Mutations at the Interface of a Nanobody and a Bacterial ABM Domain Protein

The target is an ABM domain-containing protein from bacteria, and the sequence used here may be one domain of it. ABM domains are best known from small enzymes that act in antibiotic biosynthesis. The binder is a nanobody, a single antibody domain that meets its target mainly through three loops, CDR1, CDR2 and CDR3. Both chains are numbered sequentially from their first residue, so the nanobody numbers do not follow an antibody numbering scheme.

Target sequence: MSLKLIATLTFPADQQDKAQEVLVELIEKSQADQGCLQYECFAVDKNVAEGEPVPEGDFVVLEEWWDEEALDVHVASEHFQAFLGAFAEGEIGLKIQRLNKLD

Starting nanobody sequence: EVQLVESGGGLVQPGGSLRLSCAASGFSFLLSTIAWFRQAPGKEREGVSGIILLNGITYYADSVKGRFTISSDNAKNTVYLQMNSLRPEDTAVYYCARGLLDSGRRLDPSDFDYWGKGTLVTVSS

Predicted structure:
């Protein structure tokens, strides 16, 4: 079975423009990775009424990969490592949820 | 092929120490949480400790805090559980398990998708 993932990314408030630039390049290259079935990134809509909790996360990536090996190769790729290297340790918040299709 | 191989179990006297190892392969180590679970005879499998490999954040069950330490050697794709001040109630089969990153930091077996075969730890005089 394929791996279906939702990845939630958080970046420092003063680095949002940089994060978007880096993510656009990561998206294009990740979509071309062997075994990538889906790689689509969205900005989290933060427009909420005063007093309402602000949604967690800055960007969300919807991903699907053939298997664990395809994901492992993606993580080892030059473009993924460049993405991580664009930020200092701890600056990227990353949460990943594995999704199972409801039938 | 996904593999998690535990080692380091054995027989030890109360108050003794053991170090468990979990060697991992076949999945992205960096994007994983690796956790130790244990199951004593007649009991449900319970979480012991976990580590988020991307940022090094660790978790412990209350019953082991201060006695057990989880760590990793990312170059070797290996996670360790240092168990000190062992008690008879620590006797169990210890399993390592892998899950992808998650915002919930629970040691719930249902959050883990790959499991090792386990290593037996016996604490007895």
């Amino acid at each position: 079975m394929s791996l279906k993932l939702i990845a939630t990314l958080t970046f420092p408030a003063d680095q949002q423009d940089k994060a978007q630039e880096v993510l656009v390049e990561l998206i294009e290259k990740s979509q071309a990775d062997q075994g990538c079935l889906q790689y689509e990134c969205f900005a989290v809509d933060k427009n909420v009424a005063e007093g309402e909790p602000v949604p967690e996360g800055d960007f969300v990536v919807l991903e699907e990969w053939w298997d664990e090996e395809a994901l492992d190769v993606h993580v080892a790729s030059e473009h993924f490592q460049a993405f991580l290297g664009a930020f200092a340790e701890g600056e990227i918040g990353l949460k990943i949820q594995r999704l199972n299709k409801l039938d | 092929e996904v593999q998690l191989v535990e080692s380091g179990g054995g027989l030890v006297q109360p108050g003794g120490s053991l170090r468990l190892s979990c060697a991992a392969s076949g999945f992205s180590f960096l994007l994983s949480t690796i956790a130790w679970f244990r199951q004593a005879p007649g009991k449900e499998r319970e979480g012991v400790s976990g580590i988020i490999l991307l940022n090094g954040i660790t978790y412990y069950a209350d019953s082991v805090k201060g006695r057990f330490t989880i760590s990793s050697d990312n170059a070797k794709n290996t996670v360790y559980l240092q168990m000190n001040s062992l008690r008879p109630e620590d006797t169990a089969v210890y399993y390592c398990a892998r899950g992808l990153l998650d915002s919930g930091r629970r040691l719930d077996p249902s959050d883990f998708d790959y499991w090792g075969k386990g290593t037996l730890v016996t604490v007895s005089s």

The site on the target combines a helical face with the edge of a strand. The helices supply Glu68, Leu71, Asp72, Val75, Phe80, Gln81 and Leu84; the strand runs from Gly93 to Arg98; and Glu89 and Ile92 lie in loops. The surface is therefore largely nonpolar, with acidic groups at one end and the basic Lys95 and Arg98 along the strand. All structures and binding effects described here were computed by models; none was measured.

In the starting design, the binder's Leu30 and Leu31 in CDR1 packed against the target's Val75, and Leu31 also reached Ile96. Leu54 in CDR2 lay on Leu94. In CDR3, Leu100 covered Leu5 and Ile96, while Leu101 packed along Leu94, Lys95 and Ile96 and shared a backbone hydrogen bond with Ile96. Around the target's Glu68 sat the binder's Val2, Phe27, Tyr114 and Arg98, the last forming a salt bridge. This design was the first incumbent, the design each new variant had to beat.

One variant carried arginine in place of Leu30, tyrosine in place of Leu101 and glycine in place of Asp102. Incorporating these mutations was predicted to reduce affinity by a large margin, and the incumbent stayed. Leu30 had packed on Val75, Leu101 on the strand, and Asp102 had only grazed Lys95 and Ile96. The model gave no trustworthy placement for the variant, so its new contacts are unknown. One inference is that a charged arginine suited nonpolar Val75 poorly, but the three effects cannot be separated.

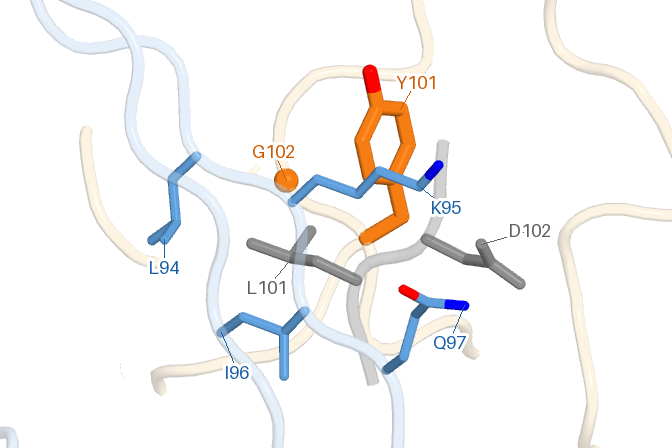
Tyrosine in place of Leu101 and glycine in place of Asp102, with old side chains gray, new ones orange, and the target's Leu94, Lys95, Ile96 and Gln97 blue. Dashes in these pictures mark polar contacts in a single prediction; a bond that most other predictions lack is treated as absent in the text.

Another variant had glutamate in place of Gly26, alanine in place of Leu30 and serine in place of Asp102. In our computational screen, this combination was predicted to weaken binding greatly, so the incumbent was kept. Gly26, at the start of CDR1, had lightly touched the target's Glu68; Leu30 and Asp102 had the roles already described. No reliable pose came back. Glutamate near Glu68 would bring two negative charges together, a plausible cost, though the other two mutations may have contributed.

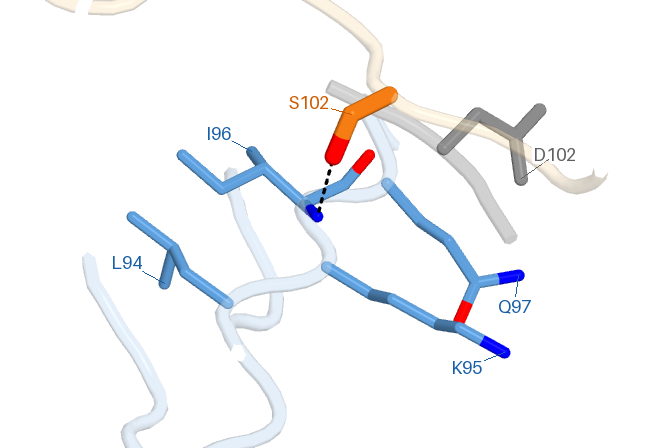
Serine in place of Asp102, near the target's Leu94, Lys95, Ile96 and Gln97.

The next variant placed histidine at Phe27, tryptophan at Asp113 and aspartate at Tyr114. In this variant, the modelled bond with the target was much weaker than in the incumbent, which was retained. Phe27 and Tyr114 had both packed on the target's Glu68. Asp113 sat uncomfortably close to that same acid but also paired with the binder's own Arg98. The variant's placement was too uncertain to read. Aspartate at 114 would probably be repelled by Glu68, but no single mutation can be blamed.

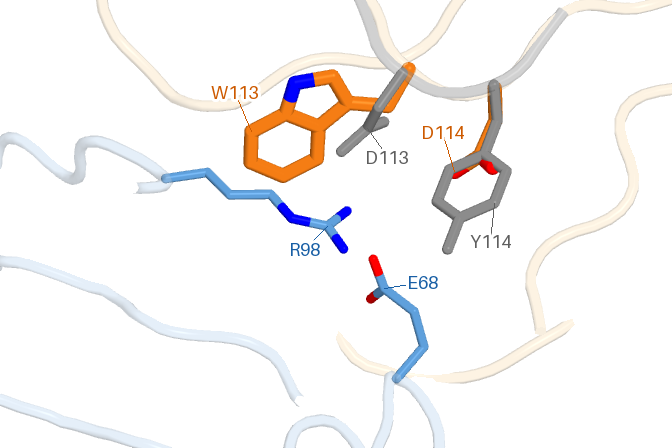
Tryptophan in place of Asp113 and aspartate in place of Tyr114, laid onto the earlier design's pose, with the target's Glu68 and Arg98.

A single mutation then put arginine in place of Tyr114. Binding of this binder to the target, given arginine here, was predicted to drop sharply, and the incumbent was unchanged. Tyr114, late in CDR3, had rested against Glu68. The model could not settle on a pose for the arginine. Its positive charge might have been expected to suit Glu68, so charge alone does not explain the result. Loss of the aromatic ring is a possible reason, and it would fit the preceding aspartate variant too.

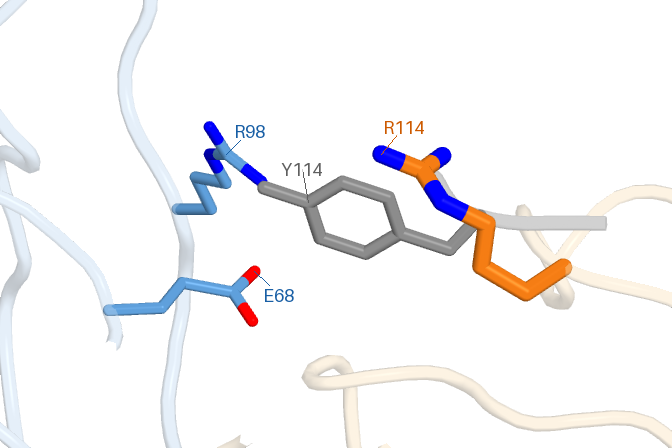
Arginine in place of Tyr114, near the target's Glu68 and Arg98.

Another single mutation introduced isoleucine in place of Ser28. In this binder, it was computed to reduce binding greatly, leaving the incumbent in place. Ser28 lies in CDR1, where its small polar side chain had lightly touched the target's Glu68, Asp72 and Val75. The isoleucine variant had no dependable pose. A likely reason is that a bulkier, wholly nonpolar side chain was a poor neighbor for two acidic residues.

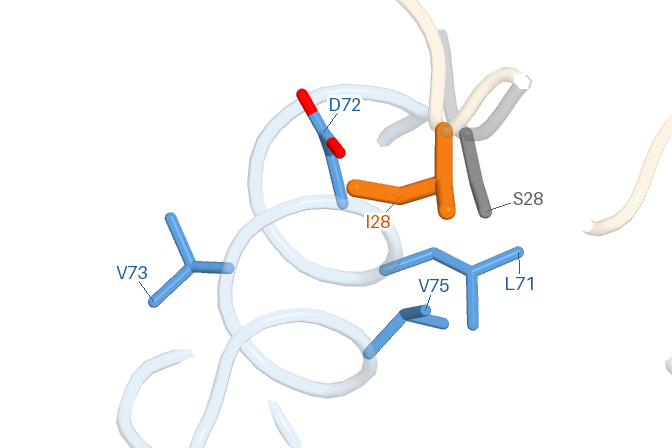
Isoleucine in place of Ser28, laid onto the earlier design's pose, with the target's Leu71, Asp72, Val73 and Val75.

The following variant combined threonine in place of Ser28, leucine in place of Ser103 and glutamate in place of Asp111. Incorporating the three was predicted to reduce affinity, clearly but less drastically, and the incumbent stayed. This time the pose could be read, and it had shifted. Thr28 made hydrogen bonds to Glu68 through both its backbone and its side chain, and packed on Leu71 and Asp72. Leu103, replacing a serine that had only grazed Lys95, packed on Leu94 and shared a backbone hydrogen bond with it. Residue 111 had no steady target contact before or after. Elsewhere, Leu54 moved from Leu94 to Leu84, Ile57 reached Glu89 and Leu100 reached Gln97, while Val2 and Phe27 left Glu68. These contacts do not explain the loss, since several look favorable.

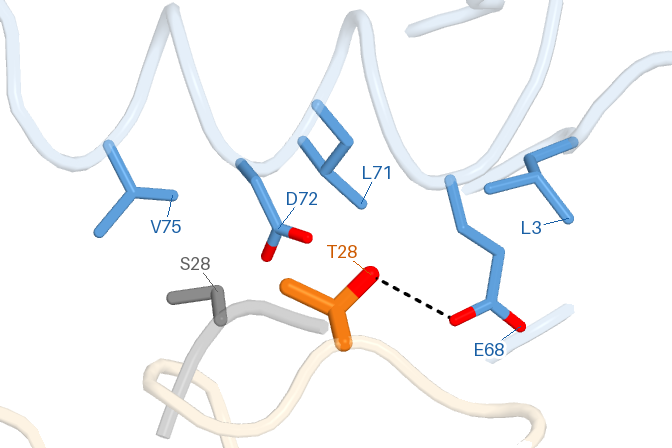
Threonine in place of Ser28, near the target's Leu3, Glu68, Leu71, Asp72 and Val75.

Alanine in place of Ser103 was tested alone. In our computational screen, it was predicted to weaken binding greatly, and the incumbent was kept. Ser103, in the middle of CDR3, had made only slight contact with the target's Lys95. The mutation removed just a hydroxyl group, yet the model lost its confident placement. So small a contact does not account for so large a predicted effect.

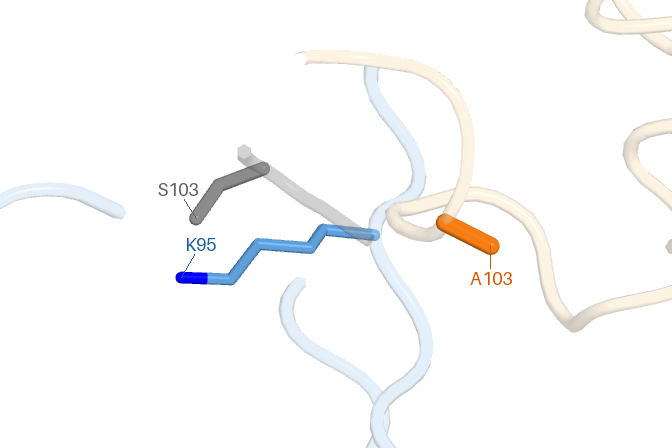
Alanine in place of Ser103, laid onto the earlier design's pose, with the target's Lys95.

Another variant had threonine in place of Ser28, glutamate in place of Leu100 and glutamate in place of Asp111. In this variant, the modelled bond with the target was much weaker than in the incumbent, which was not replaced. Leu100 had packed on Leu5 and Ile96, both nonpolar, whereas residue 111 had no steady contact. The new pose was not clear enough to interpret. A negative charge against that greasy patch was probably unwelcome in this arrangement of the loop, though the threonine may also have played a part.

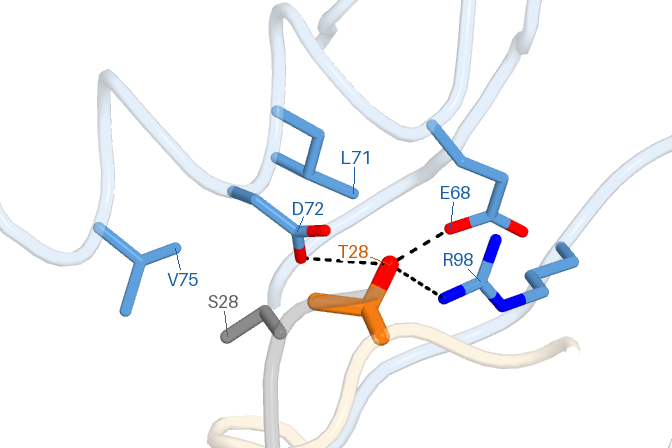
Threonine in place of Ser28, near the target's Glu68, Leu71, Asp72, Val75 and Arg98.

Next came tyrosine in place of Leu31, on its own. Binding of this binder to the target, given tyrosine at this position, was predicted to drop sharply, so the incumbent remained. Leu31 in CDR1 had packed between the target's Val75 and Ile96, joining the helix to the strand. No firm pose emerged for the tyrosine. The larger ring with its polar hydroxyl may have been a poor match for a space that leucine had filled.

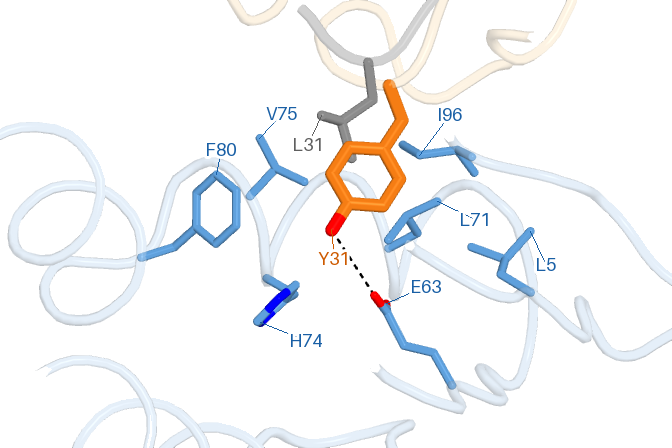
Tyrosine in place of Leu31, near the target's Leu5, Glu63, Leu71, His74, Val75, Phe80 and Ile96.

A further variant carried tyrosine in place of Phe29, valine in place of Thr33 and phenylalanine in place of Ser103. In this binder, the three together were computed to boost binding, and the variant became the new incumbent. Phe103 packed on Ile92, Gly93 and Leu94, and shared a backbone hydrogen bond with Leu94, where Ser103 had only grazed Lys95. Tyr29 gained a hydrogen bond to Asp72, but through its backbone rather than its new side chain. Position 33 had no steady contact before or after. The pose shifted: Ser28 now made a backbone hydrogen bond to Glu68 and a side-chain one to Asp72, and Leu54 moved from Leu94 to Phe80, while Val2 and Phe27 left Glu68. The broad aromatic ring at 103 probably suited the nonpolar strand edge, but the mutations were not tested apart.

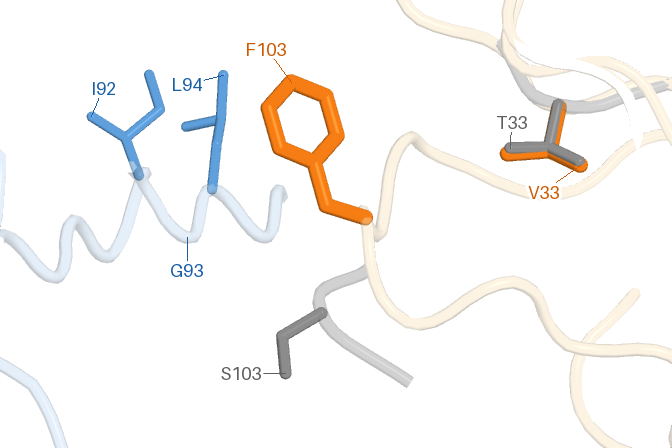
Phenylalanine in place of Ser103 and valine in place of Thr33, with the old binder laid onto the new pose, near the target's Ile92, Gly93 and Leu94.

On this new incumbent, aspartate was placed at Leu100. Incorporating this single mutation was predicted to boost affinity, and it was carried forward. In the shifted pose, Leu100 had packed on Ile96, Gln97 and Arg98 of the target. Asp100 kept contact with Ile96 and Arg98, and added a salt bridge to Arg98 and a side-chain hydrogen bond to that residue's backbone. Two changes ran the other way: the binder's own Arg98 came close to the target's Arg98, a like-charge pairing, and Tyr29 lost its bond to Asp72. The likely reason for the gain is that the acid now had a basic partner, which the loop's earlier placement had not offered to glutamate.

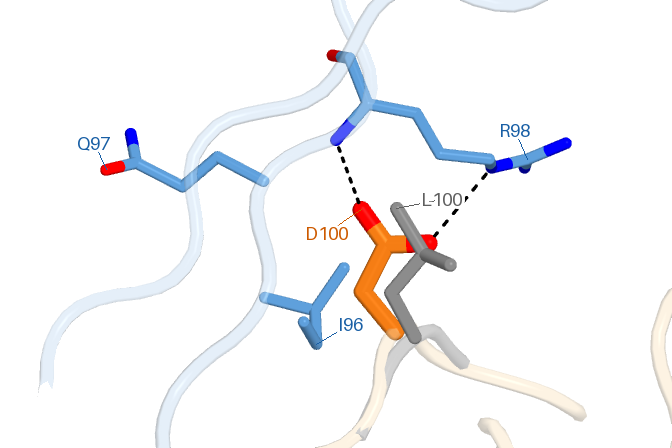
Aspartate in place of Leu100, near the target's Ile96, Gln97 and Arg98.

The next variant had glycine in place of Leu30, alanine in place of Leu53 and glutamate in place of Asp111. In our computational screen, this set was predicted to weaken binding, a plain loss, and the incumbent stayed. Leu30 had packed on Val75, which Gly30 only brushed. Residues 53 and 111 made no steady contact in either design, and Ile57 in CDR2 lost its hold on Glu89. The reduced contact is consistent with the result, but which mutation mattered cannot be told.

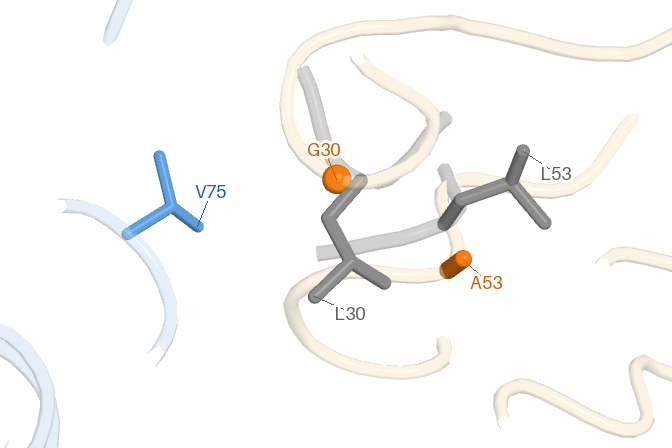
Glycine in place of Leu30 and alanine in place of Leu53, near the target's Val75.

Another variant brought leucine in place of Ser28, tryptophan in place of Leu30 and glutamate in place of Asp102. In this variant, the modelled bond with the target was much weaker than in the incumbent, which was kept. Ser28 had bonded to Glu68 and Asp72 and packed on Leu71; Leu28 only packed, on Glu68 and Leu71. Trp30 still covered Val75, and Glu102 still lay on Lys95. Asp100, itself unchanged, lost its packing on Ile96 and Arg98 and its hydrogen bond to the Arg98 backbone. Leucine's inability to hydrogen bond with Asp72 through its side chain is one probable cost among three mutations.

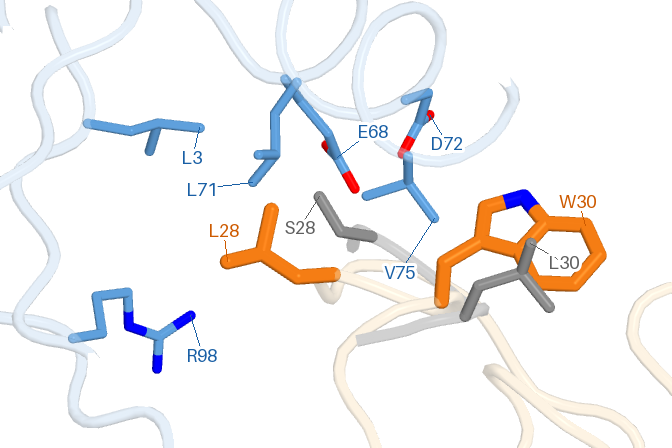
Leucine in place of Ser28 and tryptophan in place of Leu30, near the target's Leu3, Glu68, Leu71, Asp72, Val75 and Arg98.

Arginine in place of Ser28 was then combined with glycine in place of Ile57 and alanine in place of the binder's Arg98. Binding of this binder to the target, given these mutations, was predicted to drop sharply, and the incumbent was unchanged. Arg28 formed a salt bridge with Glu68 and packed on it and Leu71, but the hydrogen bonds of Ser28 were gone. Gly57 no longer touched Glu89, and Ala98 no longer faced the target's Arg98. Leu30 also left Val75, and Asp100 left Ile96. Perhaps one new salt bridge could not repay the lost packing, although removing the like charge might have been expected to help.

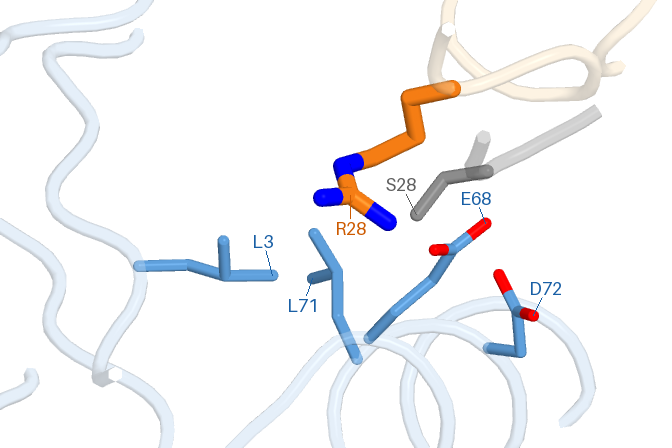
Arginine in place of Ser28, near the target's Leu3, Glu68, Leu71 and Asp72.

The following variant had glycine in place of Leu30, aspartate in place of Gly104 and phenylalanine in place of Arg105. In this binder, the trio was computed to boost binding, and the variant became the incumbent. Leu30 gave up its packing on Val75, and Gly30 instead made a backbone hydrogen bond to Asp72. Tyr29 regained its own backbone bond to the same acid. Residues 104 and 105, in CDR3, had no steady target contact before or after. The added bonds to Asp72 may account for the gain, but glycine at 30 had also appeared in a losing combination, so its own effect remains open.

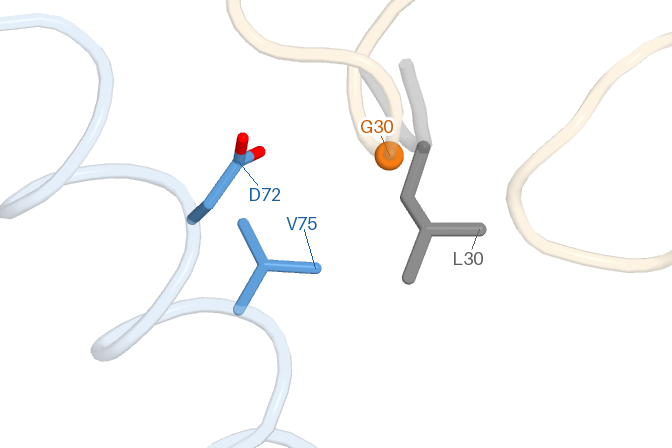
Glycine in place of Leu30, near the target's Asp72 and Val75.

Next, histidine replaced Ser28, arginine replaced Leu101 and isoleucine replaced Phe103. Incorporating these mutations was predicted to reduce affinity by a large margin, and the incumbent stayed. Ser28 had held Glu68 and Asp72, Leu101 had packed on Leu94 and Ile96, and Phe103 had covered Ile92, Gly93 and Leu94. The variant's pose could not be trusted. A charged arginine in place of Leu101, facing nonpolar residues, was probably costly, but its share cannot be isolated.

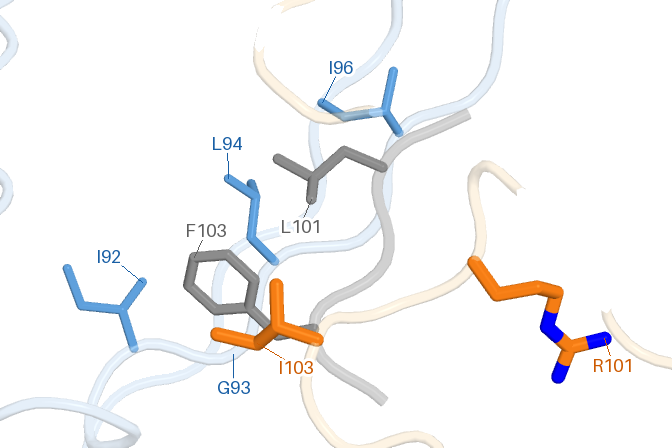
Isoleucine in place of Phe103 and arginine in place of Leu101, near the target's Ile92, Gly93, Leu94 and Ile96.

Another variant put lysine in place of Phe27, tryptophan in place of Leu54 and leucine in place of Phe103. In our computational screen, the combination was predicted to weaken binding greatly, so the incumbent was retained. Position 27 made only slight contacts in both designs. Trp54 kept Leu84 but lost Phe80. Leu103 preserved the backbone bond to Leu94 but packed on that residue alone. Ser28 lost Leu71 and Asp72, and Tyr29 lost Asp72. Leucine's smaller side chain probably covered the strand edge less fully, one possible cause among several.

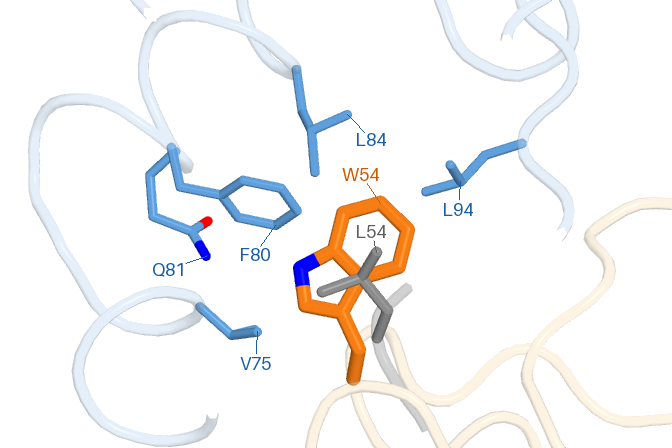
Tryptophan in place of Leu54, near the target's Val75, Phe80, Gln81, Leu84 and Leu94.

A variant with leucine in place of Phe27, glutamate in place of Asp100 and tryptophan in place of Phe103 followed. In this variant, the modelled bond with the target was much weaker than in the incumbent, which kept its place. Glu100 preserved the salt bridge to Arg98 and the contact with Ile96, but not the hydrogen bond to the Arg98 backbone. Trp103 packed on Leu84, Ile92 and Leu94 and kept its backbone bond. Leu27 still made only slight contacts. Ser28 exchanged Leu71 and Asp72 for hydrogen bonds to Glu68 and Arg98, and Tyr29 lost Asp72. Glutamate's extra length may have cost the backbone bond, but the mutations were not separated.

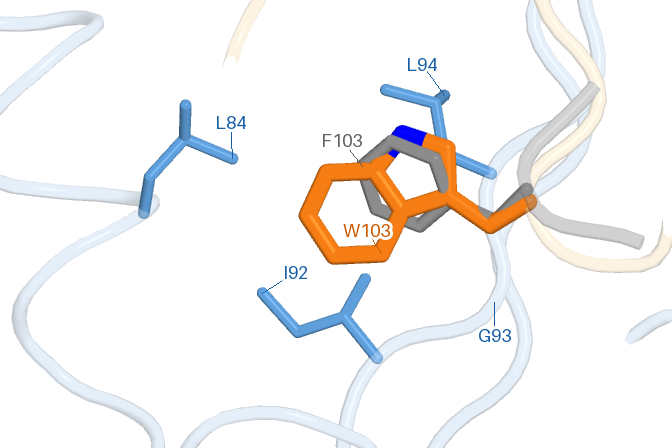
Tryptophan in place of Phe103, near the target's Leu84, Ile92, Gly93 and Leu94.

The best design overall was therefore the variant that added Gly30, Asp104 and Phe105 to the earlier Tyr29, Val33, Phe103 and Asp100. It was predicted to bind far better than the starting design, and its modelled interface was confident.

Best nanobody sequence: EVQLVESGGGLVQPGGSLRLSCAASGFSYGLSVIAWFRQAPGKEREGVSGIILLNGITYYADSVKGRFTISSDNAKNTVYLQMNSLRPEDTAVYYCARGDLDFDFRLDPSDFDYWGKGTLVTVSS

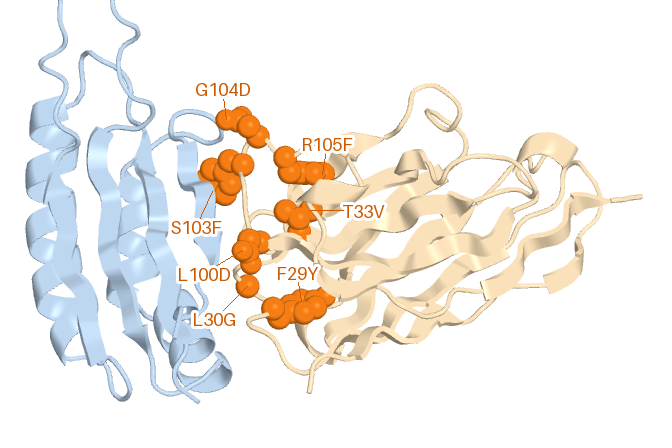
The whole final complex, with the target pale blue, the binder pale orange, and the side chains that differ from the start shown as orange spheres.

For this target, the predictions favor a binder that joins the helical face to the strand edge. At position 100 they favor aspartate, the best-supported choice because it was tested alone: it pairs with the target's Arg98 once the loop is suitably placed. Glutamate there appeared only in losing combinations. At 103 they favor phenylalanine against Ile92, Gly93 and Leu94. Alanine lost by itself in the starting design, while leucine, isoleucine and tryptophan lost only alongside other mutations.

Leucine is favored at 31, where tyrosine alone was predicted to be much worse, and probably at 101, where tyrosine and arginine both lost in company. Position 28 seems to want a small polar residue: serine served Glu68 and Asp72, isoleucine alone did badly, and threonine, leucine, arginine and histidine all fell in combinations. Leu54 and Ile57 are worth keeping for their contacts with Phe80, Leu84 and Glu89, though the evidence there is mixed with other changes. Asp102, beside Lys95, is likewise best left alone. Glycine at 30 belongs to the best design but is unproven by itself.

What the predictions advise against is placing charge on the nonpolar patches, adding bulk or losing polarity beside Glu68 and Asp72, and assuming that a new salt bridge will repay lost packing.